Client: What is the target, and where does the binder sit?

Consultant: It is the catalytic chain of ferredoxin-thioredoxin reductase. The site combines a partly hydrophobic helix face with neighboring loops rich in cysteine, histidine and acidic residues.

Client: My starting point is an 81-residue minibinder.

Target sequence: MRKFSETYAKNTDTYFCADLSITAVVIEGLAKHKDELGAPLCPCRHYEDKKAEVAAAYWNCPCVPMRERKECHCMLFLTPENDFAGDKQEISAEEIRSTTNQYV

Starting binder: QHHFSPPAIKFYTALWRFYANPKRPKKLRKILKYLARYSEMGEIWLLLFRYKFEGDEEARRELERLLSNYSEESQEFIRSQ

Modelled complex:
């Protein structure tokens, strides 16, 4: 999910959050959903039935709100004018590992 | 009975721990207000902010109403923050 997120940000002129710790947590959540469900269902929402949501595809990243309006509810892909946008479109595997290993 | 998605808990917990620092509570409110427009998880965490940081007792009552559909473990996790 890391390389996909970097490529998508660059292709859509969006940026990761100013705090890359948020970016790391979201990328890990997408990877977990992809492994467990077979699709990168948005990790920042509560779902009644994750399998039904995967089949509907609406919240599979890049979700419909993001594709249509550049509206990311996880703060993963932020437009440059968004107050929470950083200046980076890249995050290293080491940054993801070190950040996600801090949460228990 | 509902329980929170582990990735969603991790995301909101990271936001909370980073921005609930006394230096940044206004930024956390803005983030949660943005997220609450789009998800019940965002609404739950915004209500928690209003109760904990603004003393809003009405927010506490609404928070308990929303949490009542969730497992006791999920409810206790939110209350412990």
């Amino acid at each position: 999910m890391r390389k996909f997120s970097e490529t998508y940000a660059k292709n859509t002129d969006t940026y990761f959050c100013a705090d890359l710790s948020i970016t790391a947590v979201v990328i890990e959540g997408l990877a977990k959903h992809k492994d467990e469900l077979g699709a990168p269902l948005c990790p920042c929402r509560h779902y009644e039935d994750k399998k039904a949501e995967v089949a509907a595809a609406y919240w599979n990243c890049p979700c419909v709100p993001m594709r249509e309006r550049k509206e990311c509810h996880c703060m993963l892909f932020l437009t440059p004018e968004n107050d929470f946008a950083g200046d980076k479109q890249e995050i290293s595997a080491e940054e993801i590992r070190s950040t996600t290993n801090q949460y228990v | 009975q509902h329980h929170f998605s582990p990735p969603a808990i991790k995301f909101y917990t990271a936001l909370w721990r980073f921005y609930a620092n006394p230096k940044r509570p206004k930024k956390l409110r803005k983030i949660l207000k943005y997220l609450a427009r789009y998800s019940e998880m965002g609404e739950i965490w915004l209500l928690l902010f209003r109760y904990k940081f603004e003393g809003d007792e009405e927010a506490r009552r609404e928070l308990e109403r929303l949490l009542s559909n969730y497992s006791e473990e999920s409810q206790e996790f939110i209350r412990s923050q």

How are the variants judged?

Consultant: Every effect reflects how a predicted interface is rated, so structures and outcomes alike are computed, not measured.

Client: Does mutating the binder's Lys10 to Phe and Ala14 to Tyr strengthen its hold?

Consultant: No, predicted binding stays roughly where it was. In the binder's first helix, position 10 trades a salt bridge with target Glu28 for packing against target Val25 and Tyr103. Position 14 keeps touching Tyr103 and adds target Ser21 and Val25. The extra packing may just offset the lost charge pair.

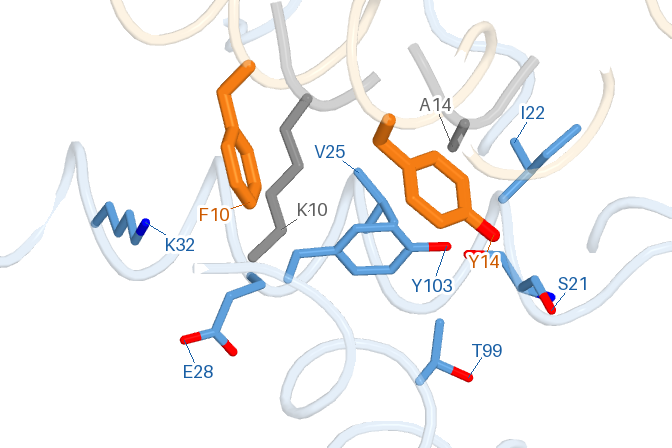
Lys10 to Phe and Ala14 to Tyr, with old side chains gray, new ones orange, and target residues including Val25, Glu28 and Tyr103 blue. Throughout, dashed lines are the polar contacts of just the one model drawn; the text follows the consensus of the predictions, so the two can differ.

Client: Would Leu35 to Gly hurt how the binder sticks?

Consultant: Yes, it's predicted to hurt badly. Leu35, in the second helix, rests against target Met75, and with glycine the binder cannot be placed reliably. Glycine removes the hydrophobic side chain and may also loosen the helix.

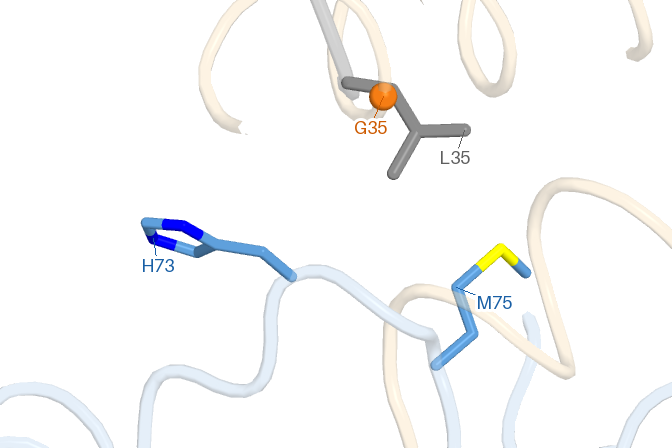
Leu35 to Gly, overlaid on the earlier pose, beside target His73 and Met75.

Client: Weaker or stronger: the binder with Ala14 to Val?

Consultant: Neither, as modelled. Valine keeps alanine's contact with target Tyr103 and also reaches Ser21 and Val25, but that brings no clear benefit here.

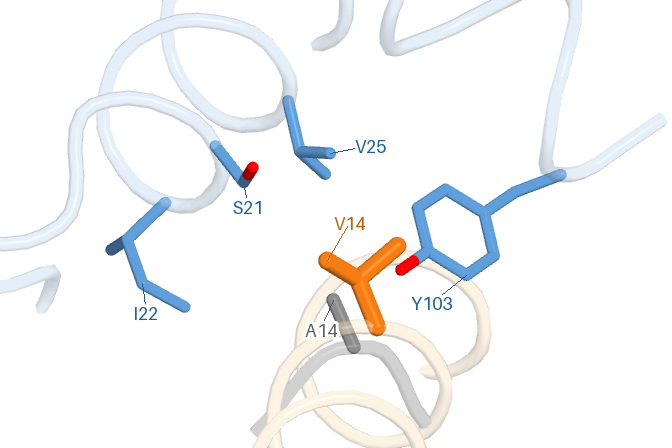
Ala14 to Val beside target Ser21, Val25 and Tyr103.

Client: Does Lys10 to Arg tighten the hold?

Consultant: No, computed binding hardly moves. Arginine preserves the salt bridge with target Glu28 but lies near the target's positive Lys32, so its longer reach may offer no net advantage.

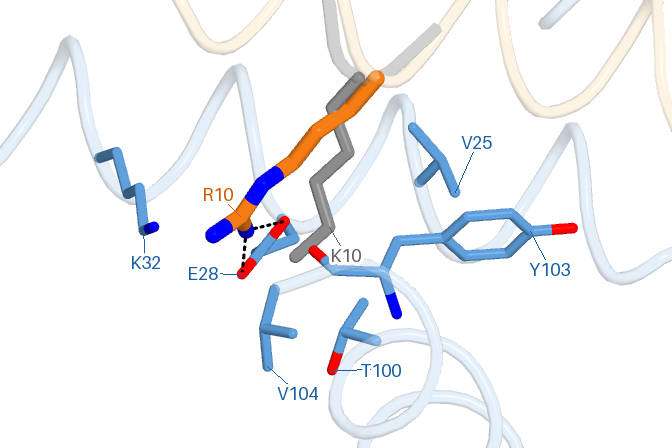
Lys10 to Arg near target Glu28 and Lys32.

Client: Would Tyr19 to Trp hurt?

Consultant: No, no real effect is expected. In the first helix, Tyr19 only grazes target Cys17 and Asp19. The larger tryptophan ring meets target Phe84, apparently to little advantage.

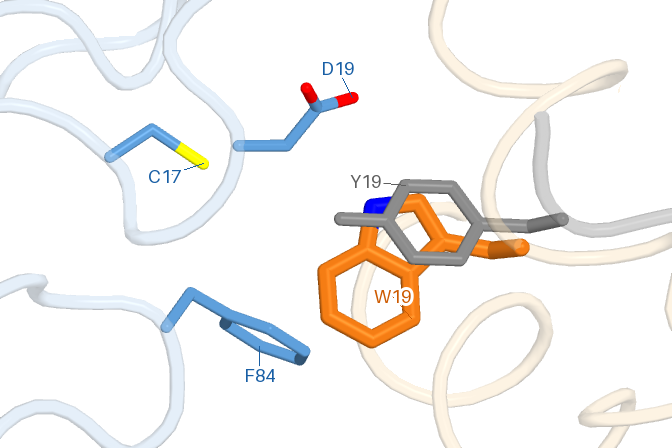
Tyr19 to Trp with target Cys17, Asp19 and Phe84.

Client: Weaker or stronger with Lys10 to Met?

Consultant: Neither, by prediction. Methionine gives up the salt bridge with target Glu28 and leans on target Val25. Position 10 seems to accept either a charged or a hydrophobic contact.

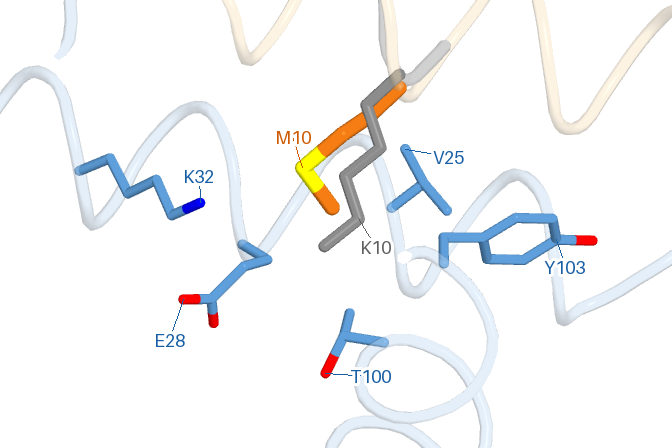
Lys10 to Met near target Val25 and Glu28.

Client: Do Ala14 to Arg and Arg17 to Tyr together strengthen binding?

Consultant: No, it is predicted to stay about level. Where alanine touches only target Tyr103, Arg14 hydrogen-bonds to Ser21 and Tyr103 and also lies against Ile22 and Val25. A helical turn along, binder position 17 loses its faint contact with Tyr103. More contacts need not mean a better interface.

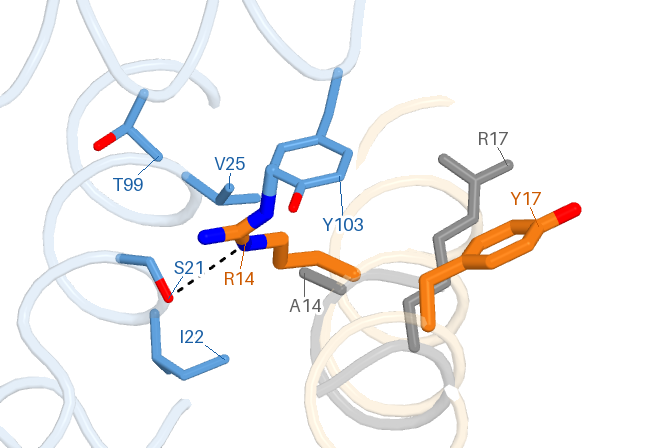
Ala14 to Arg and Arg17 to Tyr, with target Ser21, Ile22, Val25 and Tyr103.

Client: Would Arg17 to Leu hurt the grip?

Consultant: No, the predictions suggest no real effect. Leucine settles against target Tyr103, which arginine only brushes, yet the starting design remains the running best.

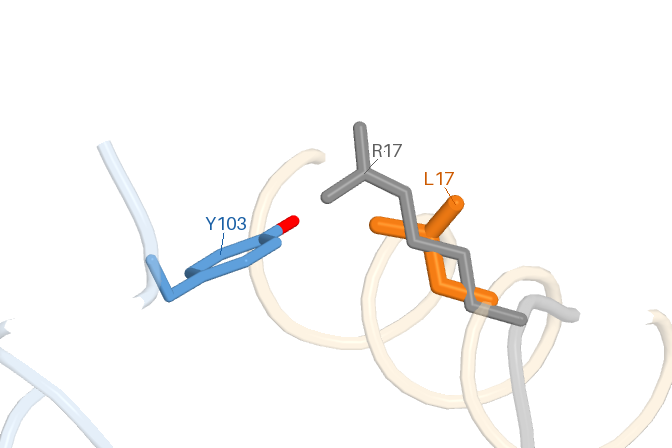
Arg17 to Leu beside target Tyr103.

Client: Weaker or stronger: Ser39 to Trp?

Consultant: Weaker, as predicted. This binder loop serine sits just within reach of target Cys44 and Arg45. With tryptophan, no dependable binding arrangement emerges, perhaps because the bulky ring has no room against that target loop.

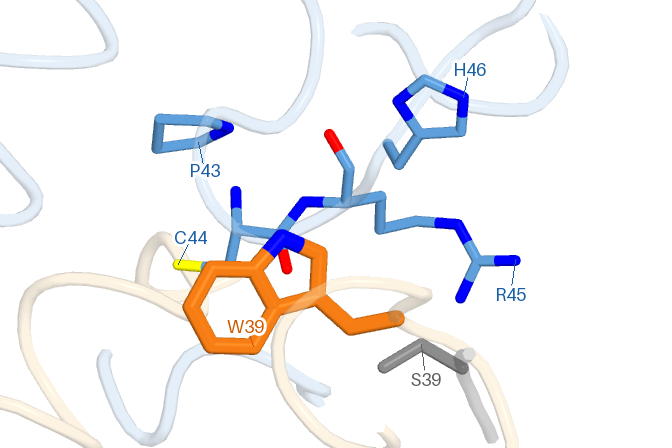
Ser39 to Trp, overlaid on the earlier pose, near target Cys44 and Arg45.

Client: Do Ser5 to Asn and Phe18 to Lys together strengthen the hold?

Consultant: Yes, they strengthen predicted binding, and this variant becomes the running best. In the binder's opening loop, Ser5 hydrogen-bonds to target Lys50. Asparagine's amide, both donor and acceptor, keeps that partner and adds target His33 and the backbone of Pro43 and Arg45.

In the first helix, Phe18 merely rests on target Asp19, whereas lysine complements that acid with a salt bridge and hydrogen-bonds to target Ser21. Binder Tyr34 also gains a hydrogen bond to the backbone of target Cys72. Both mutations look chemically suitable, but their contributions cannot be separated.

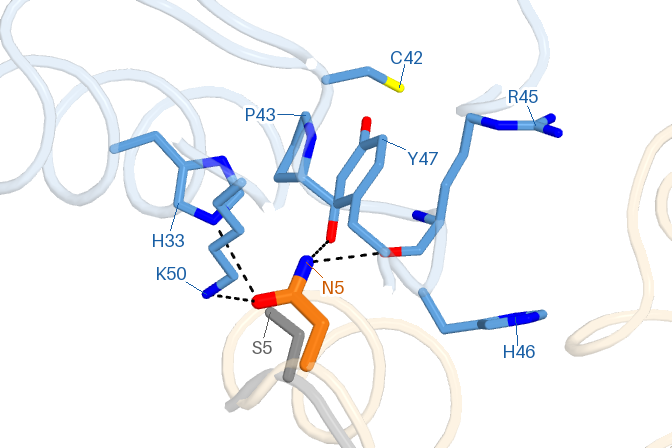
Ser5 to Asn among target His33, Pro43, Arg45 and Lys50.

Client: Would Ala14 to Val hurt on this new background?

Consultant: No, it's actually predicted to help, and it joins the running best. Valine touches target Tyr103, as alanine does. Meanwhile, binder Lys10 gains a hydrogen bond to the backbone of target Thr100, though it also nears the like-charged Lys32. The contacts leave the cause uncertain, but the same mutation is neutral in the starting design, so its value seems to depend on context.

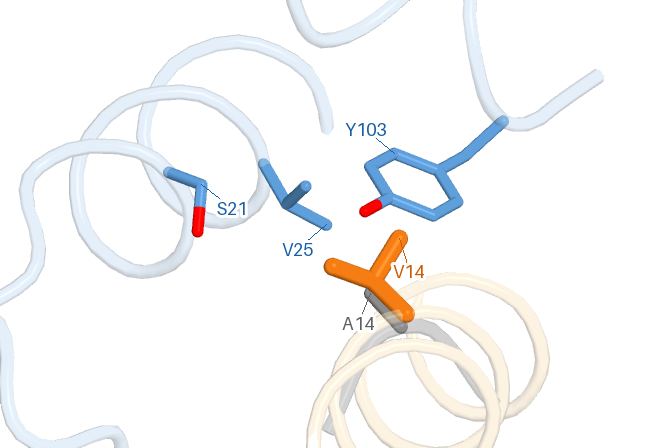
Ala14 to Val with target Ser21, Val25 and Tyr103.

Client: Weaker or stronger with Tyr19 to Phe?

Consultant: Weaker, in the predictions. In the running best, Tyr19 hydrogen-bonds to target Asp19. Phenylalanine lacks the hydroxyl and can only lie against the acid. That loss probably outweighs new contacts from binder Lys10 to the target's Tyr103 backbone and from binder Lys18 to target Ser21. Tyrosine stays.

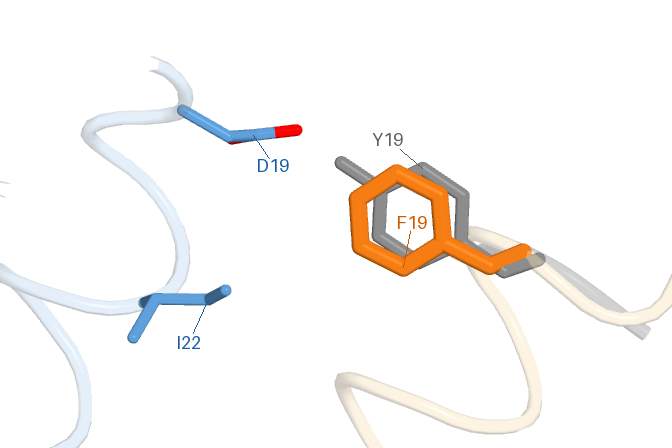
Tyr19 to Phe beside target Asp19 and Ile22.

Client: Does Leu15 to Ile strengthen the grip?

Consultant: Yes, modelled binding strengthens, and the mutation enters the running best. Both side chains reach from the first helix to target Ile22, so the contacts don't explain the gain. Isoleucine branches closer to the backbone and may fit more snugly.

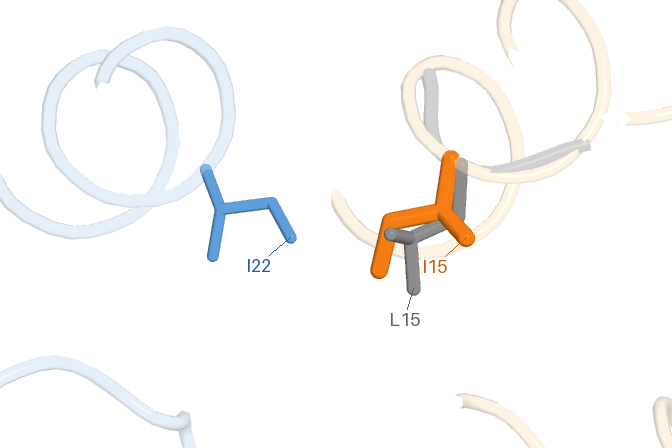
Leu15 to Ile beside target Ile22.

Client: Would Tyr70 to Phe hurt?

Consultant: No, little effect is expected. Either ring at this binder loop position lies against target His46, suggesting the hydroxyl is dispensable here. The running best keeps tyrosine.

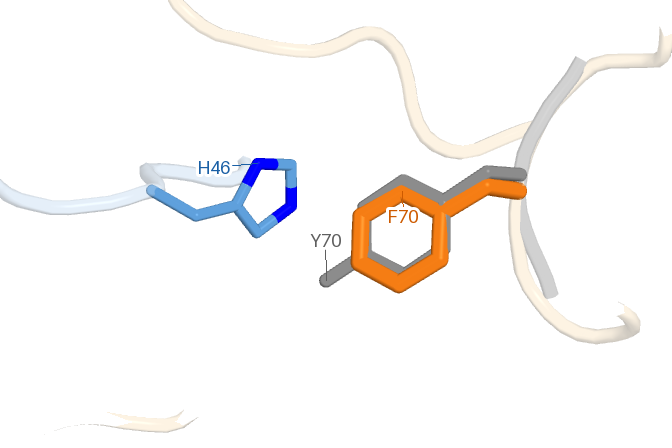
Tyr70 to Phe beside target His46.

Client: Weaker or stronger: Asn69 to Lys?

Consultant: Neither, as computed. This position in the fourth helix makes no lasting target contact with either side chain, so the added charge has no evident partner there.

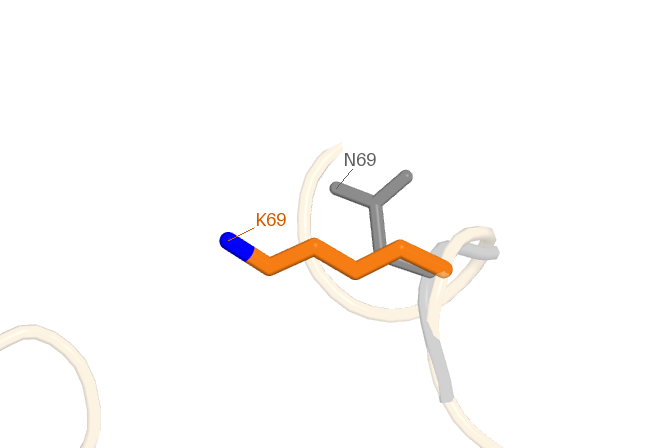
Asn69 to Lys, with no target residue near enough to draw.

Client: Does Leu35 to Ser strengthen the hold?

Consultant: No, predicted binding gets far weaker. Serine hydrogen-bonds to the backbone of target His73 but gives up the packing against Met75. Binder Arg17 and Met41 also lose their respective contacts with target Tyr103 and His46, although binder Ala8 gains one with target Arg45. Together with the glycine variant, this suggests that leucine's hydrophobic bulk helps seat the whole interface.

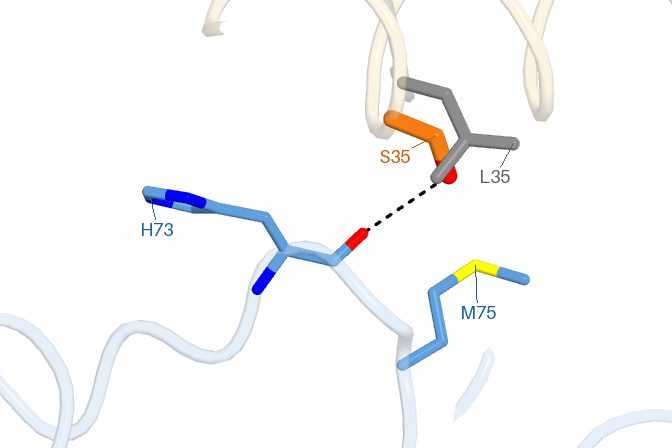
Leu35 to Ser near target His73 and Met75.

Client: Would Val14 to Thr hurt?

Consultant: No, no real change is predicted. In the running best, valine touches target Val25 and Tyr103. Threonine, similarly shaped but more polar, retains only Val25, which appears sufficient. Valine stays.

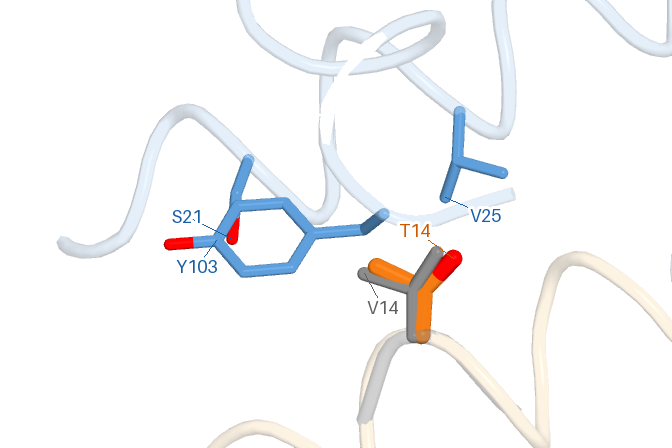
Val14 to Thr near target Ser21, Val25 and Tyr103.

Client: Which design is best overall?

Consultant: The one combining Ser5 to Asn, Ala14 to Val, Leu15 to Ile and Phe18 to Lys. It is predicted to bind far better than the start, with a confidently modelled interface.

Its sequence: QHHFNPPAIKFYTVIWRKYANPKRPKKLRKILKYLARYSEMGEIWLLLFRYKFEGDEEARRELERLLSNYSEESQEFIRSQ

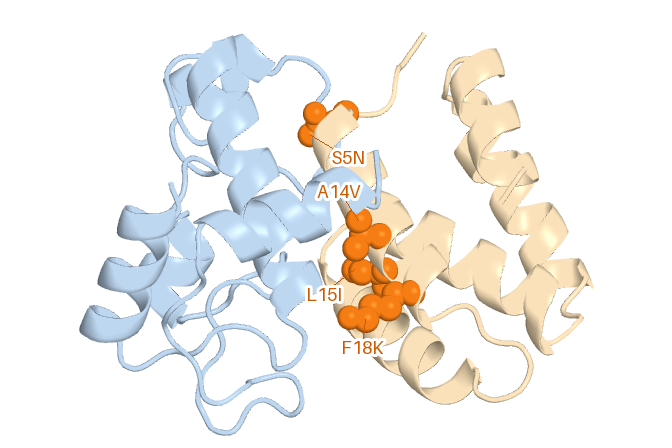
The whole final complex, with the target pale blue, the binder pale orange and side chains that differ from the start as orange spheres.

Client: So what does this target want from a binder?

Consultant: The predictions favor hydrophobic packing from two helices, flanked by matched polar contacts. On the first helix, that means Ile15 against target Ile22 and a compact branched residue such as Val14 near target Val25. On the second, it means Leu35 against target Met75. Binder Pro7, Ala8, Phe11, Ile31, Tyr34 and Tyr38 also line the interface, though no variant tests them.

For polar contacts, the predictions favor Asn5 bonding to the target loop around Pro43 together with a positive Lys18 at target Asp19, plus the hydroxyl of binder Tyr19 at that same acid. Binder positions 10, 17, 69 and 70 tolerate the mutations tried without a gain. The predictions argue against glycine or serine at 35, bulky tryptophan at 39, and removing the hydroxyl at 19 once it bonds to the target.